# A nanobody against a DUF1883 domain-containing protein

Our target was a DUF1883 domain-containing protein: MSEKSFVEYAWDFLERGSVLVVTLSGPANLRLMDPENFAAYQDGEQHKFHGGLARRAPYRIKVPRSGPWYLAIDLDGLGTRGVRHSVDVQEPVKFEP

Our starting nanobody, numbered straight along the chain rather than by an antibody scheme, was this: QWQLVESGGGLVQAGGSLRLSCTASGFTVSDYTAAWYRQTAGNEREWVAFITTDGTAYYAKSVKGRFTISRDNAKNTVYLQMNSLKPEDTAVYYCATYGRTSSGRAVFHWGQGTPVTVSS

Predicted complex (target, then binder):
């Protein structure tokens, strides 16, 4: 059996330049990862991510490439519990012709 | 043991077509998202296409309209049909599967790769 040390949001597809707007009730680590890095993160292995420690909300993360994505929210190293969270996805800015 | 084996790569003239196959063993491929990635020398692997468990397909902009990902569940095999090939499509193509096991654990596995060369 396992205890999840993080919560996650998953998208089958996000367009490059989309912005994840994360609302948090307290500080949290935000890690935007592709599927390979998410699997490594889950296993406690070396991984790459976008984002970082969010001390204030909303925290904004730009999606660097189109494709599938996971956002992990964890409290590692923070000594806190029970952070509420929500994520809103803003589409890339379109330029008017 | 989970295994993915790609085939179908090779040398083809620009404008031509190839079909890549990726056969899974040790698991049911339709339980997972299946994907194709490609890699050129000196660069990171980049995704090309994926097909979700419900059959929805997504494509990179550089290949949309030219490549089609599909799955044959009876053969436990994923395909990439590559049409209108360009020299820029030259790469080693890798099959991958990812998703969650029945216990909820996220997994990701690579195939061995199959080289594709598109001559001008």
């Amino acid at each position: 059996m396992s205890e999840k040390s993080f919560v996650e949001y998953a998208w089958d597809f996000l367009e490059r330049g989309s912005v994840l707007v994360v609302t948090l009730s307290g500080p949290a680590n935000l890690r935007l990862m592709d599927p390979e890095n998410f699997a490594a993160y889950q296993d406690g292995e070396q991984h790459k991510f976008h984002g970082g420690l969010a001390r204030r909300a909303p925290y904004r993360i730009k999606v660097p490439r189109s494709g599938p994505w996971y956002l992990a929210i964890d409290l590692d190293g923070l000594g806190t519990r029970g952070v509420r969270h929500s994520v809103d996805v803003q589409e890339p800015v379109k330029f008017e012709p | 043991q989970w295994q993915l084996v790609e085939s179908g790569g090779g040398l083809v003239q620009a404008g031509g077509s190839l079909r890549l196959s990726c056969t899974a063993s040790g698991f049911t491929v339709s339980d997972y998202t299946a994907a194709w990635y490609r890699q050129t020398a000196g660069n990171e692997r980049e995704w090309v296409a994926f097909i979700t468990t419900d059959g929805t397909a997504y494509y990179a902009k550089s290949v949309k309209g030219r490549f089609t990902i599909s799955r044959d569940n009876a053969k436990n095999t994923v395909y990439l049909q590559m049409n209108s090939l360009k020299p820029e499509d030259t790469a080693v193509y890798y099959c991958a599967t990812y998703g969650r096991t029945s216990s909820g654990r996220a997994v990701f596995h690579w195939g061995q790769g199959t080289p594709v060369t598109v001559s001008s």

Every structure and every change in binding that follows was predicted by computation, and none was measured.

## The CDR2 edge and the CDR3 face

We began with phenylalanine in place of Tyr58, a CDR2 residue that rested against the target's Phe13. The variant ranked about level with the start, which remained our working design. The new ring still met Phe13, although the binder's Thr52 lost touch with the target's Asp12. Phenylalanine is tyrosine without its hydroxyl, so that group apparently contributed little.

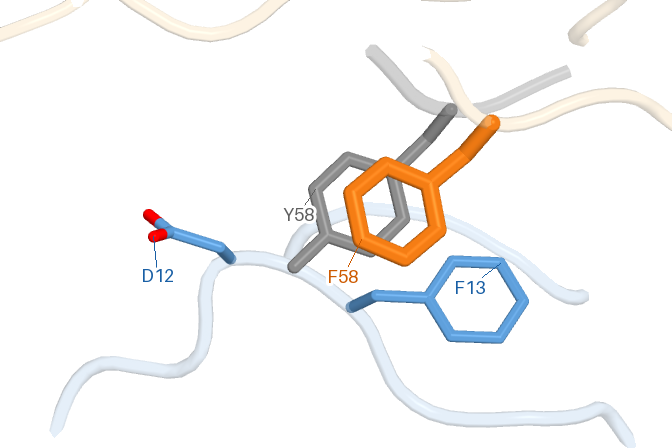
Phenylalanine (orange) in place of Tyr58 (gray), with the target's Asp12 and Phe13 in blue. These views use one predicted model apiece and draw its polar contacts as dashes; some don't hold up in repeat predictions, and the text doesn't count them.

The next step put phenylalanine in place of Ala106, in CDR3. The alanine touched the target's Phe38 and used its backbone to hydrogen-bond to the target's Gln42. The modelled interface improved greatly, and this became the working design. Phe106 kept both interactions and also reached the target's Pro35, Ala39 and Tyr70, while the binder's Arg105 came away from Gln42. The ring probably covered a largely nonpolar patch, mostly on a helix, that a methyl group had left exposed.

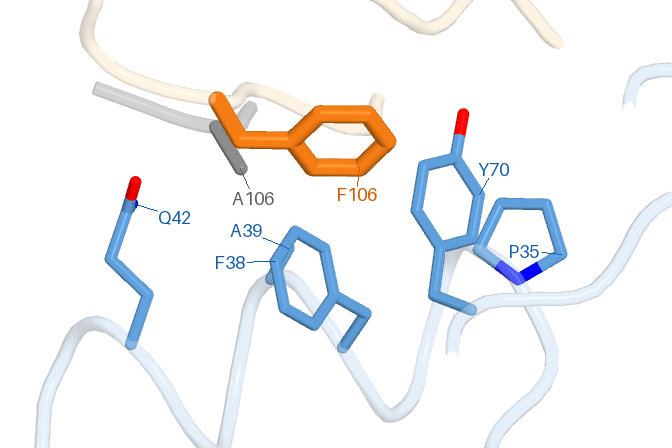
Phenylalanine in place of Ala106, with the target's Pro35, Phe38, Ala39, Gln42 and Tyr70.

Two residues along came methionine in place of Phe108, whose ring lay against the target's Pro35 and Glu36. This was a predicted gain, and it was carried forward. Methionine touched the same pair, while the binder lost a contact from Phe50 to the target's Phe13 and a hydrogen bond from Trp110 to Glu36. Those changes did not explain the gain; perhaps a flexible chain fitted better than a rigid ring.

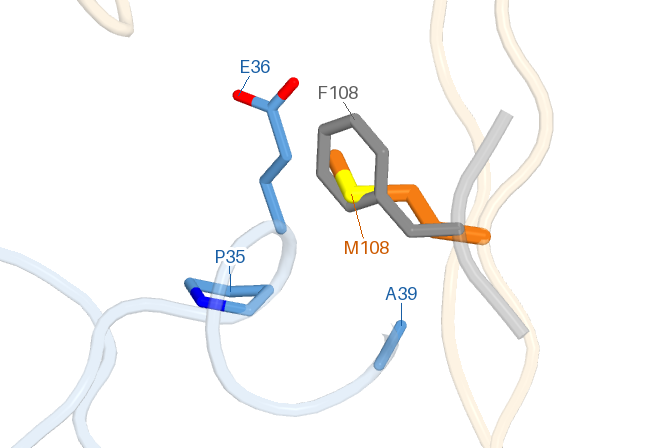
Methionine in place of Phe108, with the target's Pro35, Glu36 and Ala39.

Back in CDR2, we had tryptophan in place of Tyr58, the neighbour of the target's Phe13. This variant was expected to be a much weaker binder and was set aside. Tryptophan still reached Phe13, but the binder's Trp47 lost its hydrogen bond to the backbone of the target's Ser66, and Thr52 left the target's Asp12. Losing that second contact had been harmless with Phe58, so the likelier problem was that the bulkier ring disturbed Trp47.

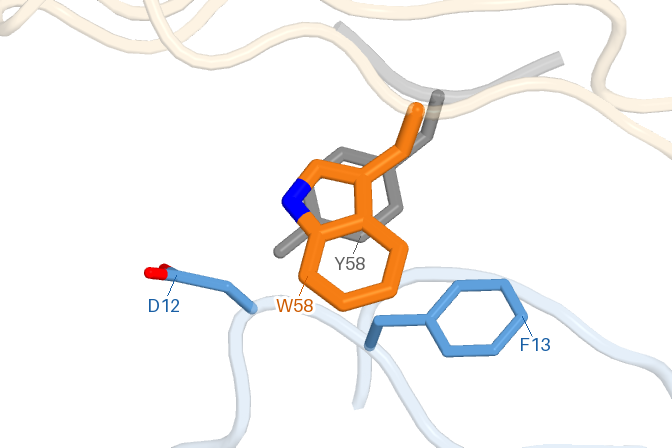
Tryptophan in place of Tyr58, with the target's Asp12 and Phe13.

Then came serine in place of Asp54, a CDR2 residue with no lasting contact on the target. The ranking hardly moved, and the working design kept its aspartate. Serine found no partner either, which suggested that this position lay too far from the target for its charge to matter much.

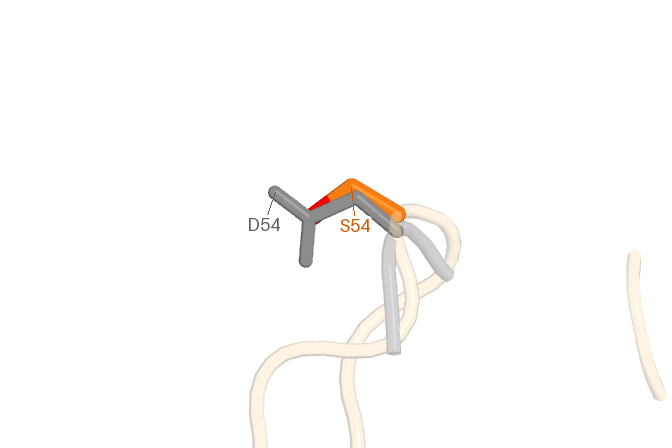
Serine in place of Asp54, with no target residue near enough to be drawn.

## Beside two prolines

The following step put tryptophan in place of Tyr98, a CDR3 residue that leaned on the target's Pro35 and Pro68. The result was superior by the score, so Trp98 joined Phe106 and Met108 in the working design. Its partners were the same two prolines. Proline rings stack well against aromatic faces, and the broader face of tryptophan plausibly covered the pair more fully.

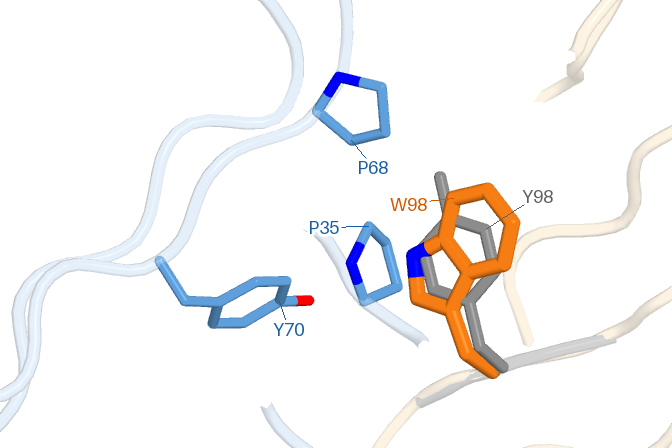
Tryptophan in place of Tyr98, with the target's Pro35, Pro68 and Tyr70.

What about methionine in place of Trp98, which now spanned those target prolines? The modelled interface deteriorated sharply, and tryptophan stayed. Methionine held on to Pro35 but not Pro68. The target's Glu36 also lost a salt bridge with the binder's Arg45 and a contact with its Trp110. Being hydrophobic was apparently not enough here, since a slender chain could not cover what either ring had.

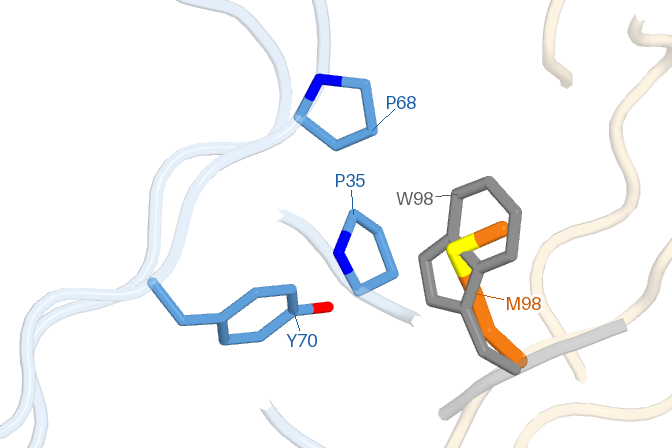
Methionine in place of Trp98, with the target's Pro35, Pro68 and Tyr70.

## Around the target's Asp12, Phe13 and Glu8

Next was arginine in place of Tyr58, whose ring sat against the target's Phe13. It ranked far lower than the working design and was dropped. Arginine maintained the Phe13 contact, but two binder framework interactions disappeared: the Arg45 salt bridge to the target's Glu36 and the Trp47 hydrogen bond to the target's Ser66. Tryptophan at 58 had cost that same hydrogen bond, so a single six-membered ring seemed the best fit for this space.

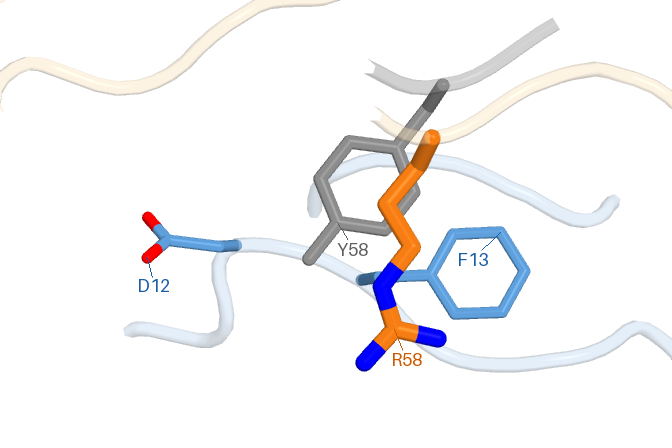
Arginine in place of Tyr58, with the target's Asp12 and Phe13.

We then had valine in place of Thr52, a CDR2 residue that touched the target's Asp12. Predicted binding was essentially unchanged, and threonine was retained. Valine made the same contact. The two side chains are nearly identical in shape, with a methyl standing in for a hydroxyl, so the hydroxyl was probably doing little.

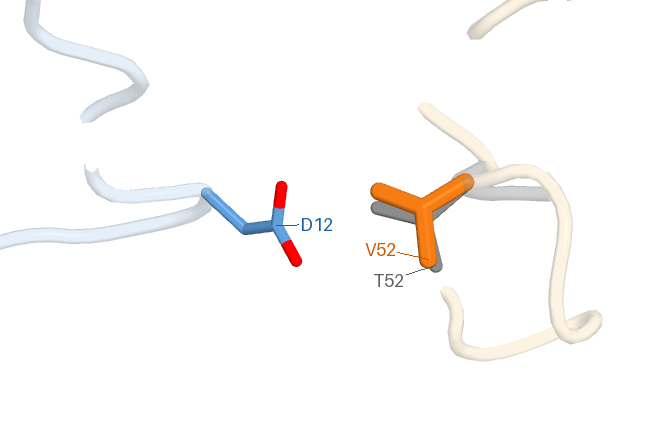
Valine in place of Thr52, with the target's Asp12.

Also in CDR2 came tryptophan in place of Phe50, which lay against the target's Asp12 and Pro68. This was a large predicted loss, and it was not kept. Tryptophan hydrogen-bonded to the backbone of Asp12 and touched the target's Phe13, Gly67 and Pro68, but the binder's Arg45 lost its salt bridge with the target's Glu36. Making room for the double ring may have strained the fit elsewhere.

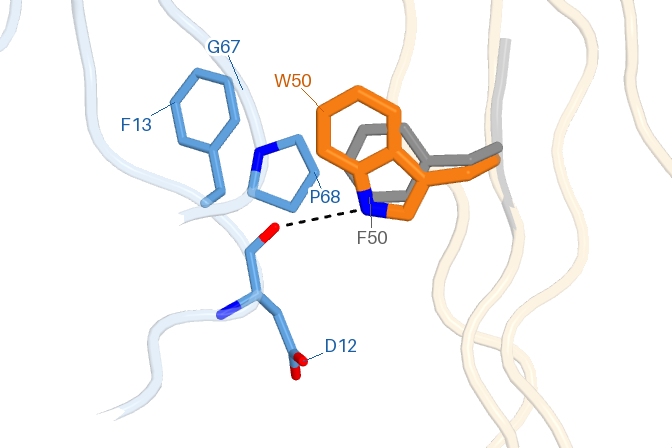
Tryptophan in place of Phe50, with the target's Asp12, Phe13, Gly67 and Pro68.

The next mutation was tyrosine in place of Phe50, again replacing the ring that met the target's Asp12 and Pro68. The two designs ranked about equally, so phenylalanine stayed. Tyrosine hydrogen-bonded to the Asp12 backbone and touched the target's Gly67 and Pro68, with nothing lost elsewhere. A ring of similar size seemed to fit, and the new bond may only have repaid the cost of taking a hydroxyl out of water.

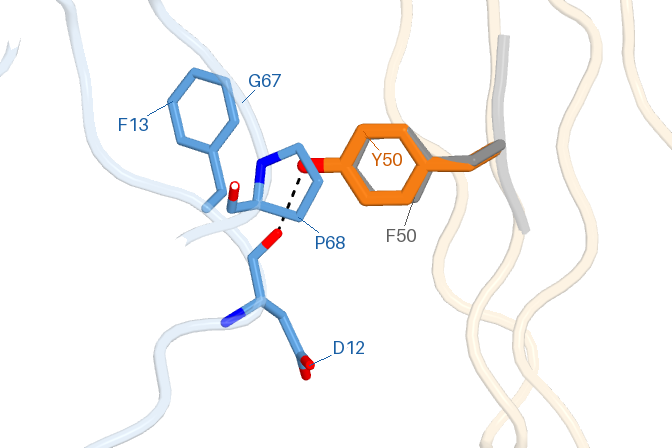
Tyrosine in place of Phe50, with the target's Asp12, Phe13, Gly67 and Pro68.

Over in CDR3, a step put asparagine in place of Arg100, which formed a salt bridge with the target's Glu8. There was no clear predicted gain or loss, and the working design stood. Asparagine only grazed Glu8, so the salt bridge had apparently been worth little. That is common for charge pairs when water can compete for both partners.

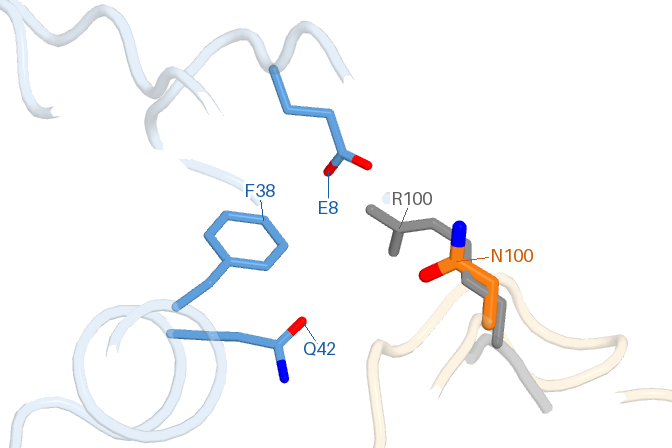
Asparagine in place of Arg100, with the target's Glu8, Phe38 and Gln42.

Then we had lysine in place of Phe50, the ring beside the target's Asp12 and Pro68. It was far inferior by the score and was discarded. Yet lysine touched both residues and gave Asp12 a salt bridge and a hydrogen bond to its backbone. The binder's Tyr58, Trp98 and Arg100 even gained hydrogen bonds to the target's Asp12, Tyr70 and Gln42, respectively.

Against that, the binder lost the Arg45 salt bridge, the Trp47 hydrogen bond and the Thr52 contact. The new polar interactions probably could not make up for those losses, the missing ring and the cost of partly burying a charge.

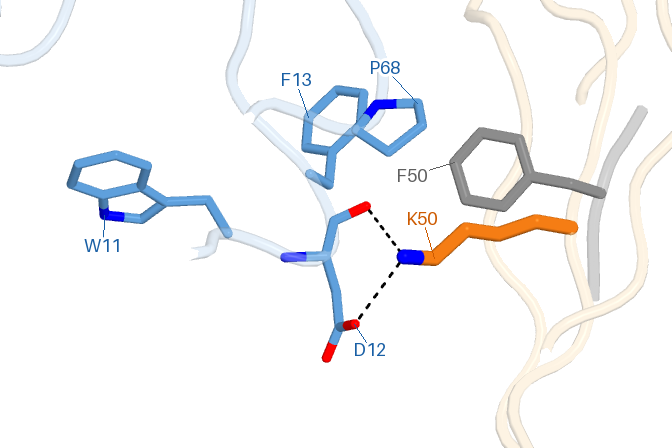
Lysine in place of Phe50, with the target's Trp11, Asp12, Phe13 and Pro68.

And arginine in place of Phe50, at that same spot against the target's Asp12 and Pro68? This variant was expected to be a far weaker binder, so the working design was unchanged. The nanobody shifted on the target, leaving arginine touching only the target's Phe13. The binder's Thr33 and Trp98 found hydrogen bonds to Asp12, and its Tyr37 found one to the backbone of the target's Ser66.

Meanwhile, the binder's Trp47 lost its bond to Ser66, and its Glu44 and Arg45 lost their salt bridges to the target's Lys48 and Glu36. Taken together, the variants suggested that a compact ring at 50 helped to seat the framework.

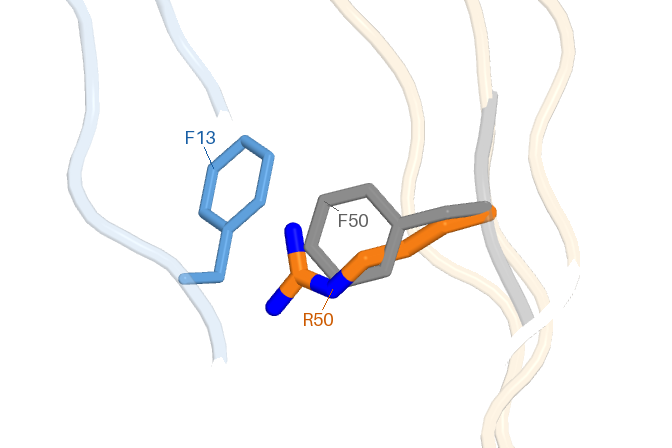
Arginine in place of Phe50, with the target's Phe13 and the old binder laid onto the new pose.

## CDR3 around the target's Pro35

We moved to asparagine in place of Phe106, which touched the target's Pro35, Phe38, Ala39 and Tyr70 and bonded through its backbone to Gln42. The variant ranked lower and was not adopted. Asparagine retained only the Phe38 contact and the backbone bond, just as alanine had, although the binder's Trp98 picked up Tyr70. This supported the idea that the advantage of phenylalanine came from covering nonpolar surface.

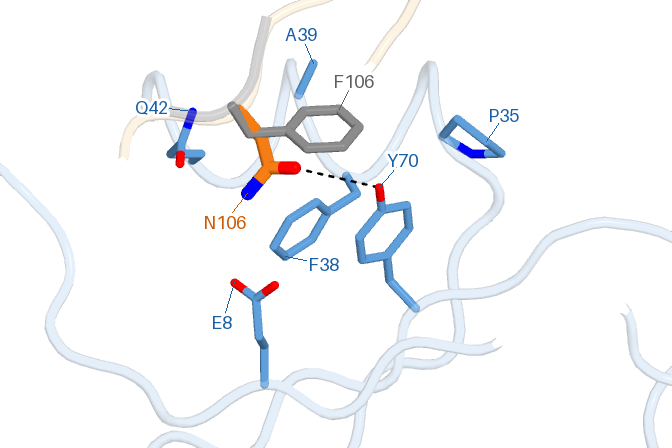
Asparagine in place of Phe106, with the target's Glu8, Pro35, Phe38, Ala39, Gln42 and Tyr70.

Another step put serine in place of Trp98, the partner of the target's Pro35 and Pro68. The modelled interface deteriorated greatly, and tryptophan was kept. Serine made no persistent contact with the target, presumably being too short to reach either proline. As with methionine, giving up the aromatic face appeared costly.

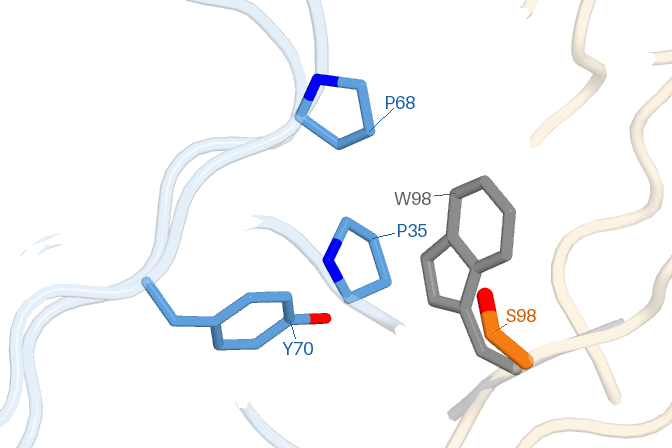
Serine in place of Trp98, with the target's Pro35, Pro68 and Tyr70.

## The interface as a whole

The best design overall carried phenylalanine in place of Ala106, methionine in place of Phe108 and tryptophan in place of Tyr98, all in CDR3. It ranked far higher than the start, and its interface was predicted with confidence.

Its sequence was this: QWQLVESGGGLVQAGGSLRLSCTASGFTVSDYTAAWYRQTAGNEREWVAFITTDGTAYYAKSVKGRFTISRDNAKNTVYLQMNSLKPEDTAVYYCATWGRTSSGRFVMHWGQGTPVTVSS

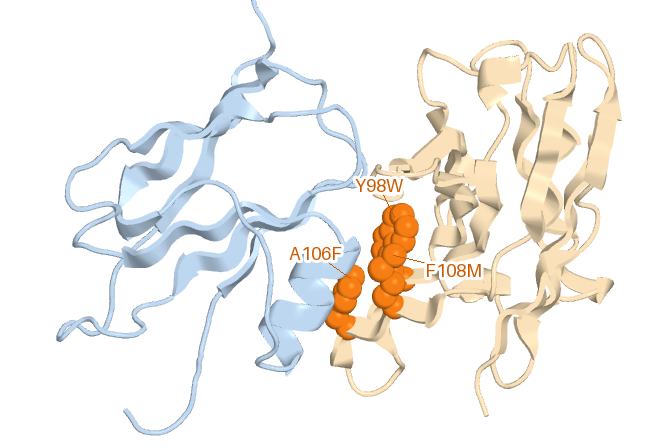
The final complex, with the target in pale blue, the binder in pale orange and the mutated Trp98, Phe106 and Met108 side chains as orange spheres.

So what did this target want from a binder? Above all, the predictions favored nonpolar cover around its Pro35. That meant a broad aromatic at binder position 98 to span the two prolines, phenylalanine at 106 to lie along the helix, and methionine rather than phenylalanine at 108.

In CDR2, they favored a single aromatic ring, phenylalanine or tyrosine, at both 50 and 58. They also favored preserving the framework's hold, since most large predicted losses broke the Arg45 salt bridge to the target's Glu36, the Trp47 hydrogen bond to the target's Ser66, or both. Binder positions 52, 54 and 100 each tolerated the one alternative tried.

The choices to avoid, by these predictions, were tryptophan or a long, positively charged chain at 50 or 58, a slender or small residue at 98, and a small or polar one at 106. At position 50, even added hydrogen bonds and a salt bridge did no better in the model than a plain ring that fitted.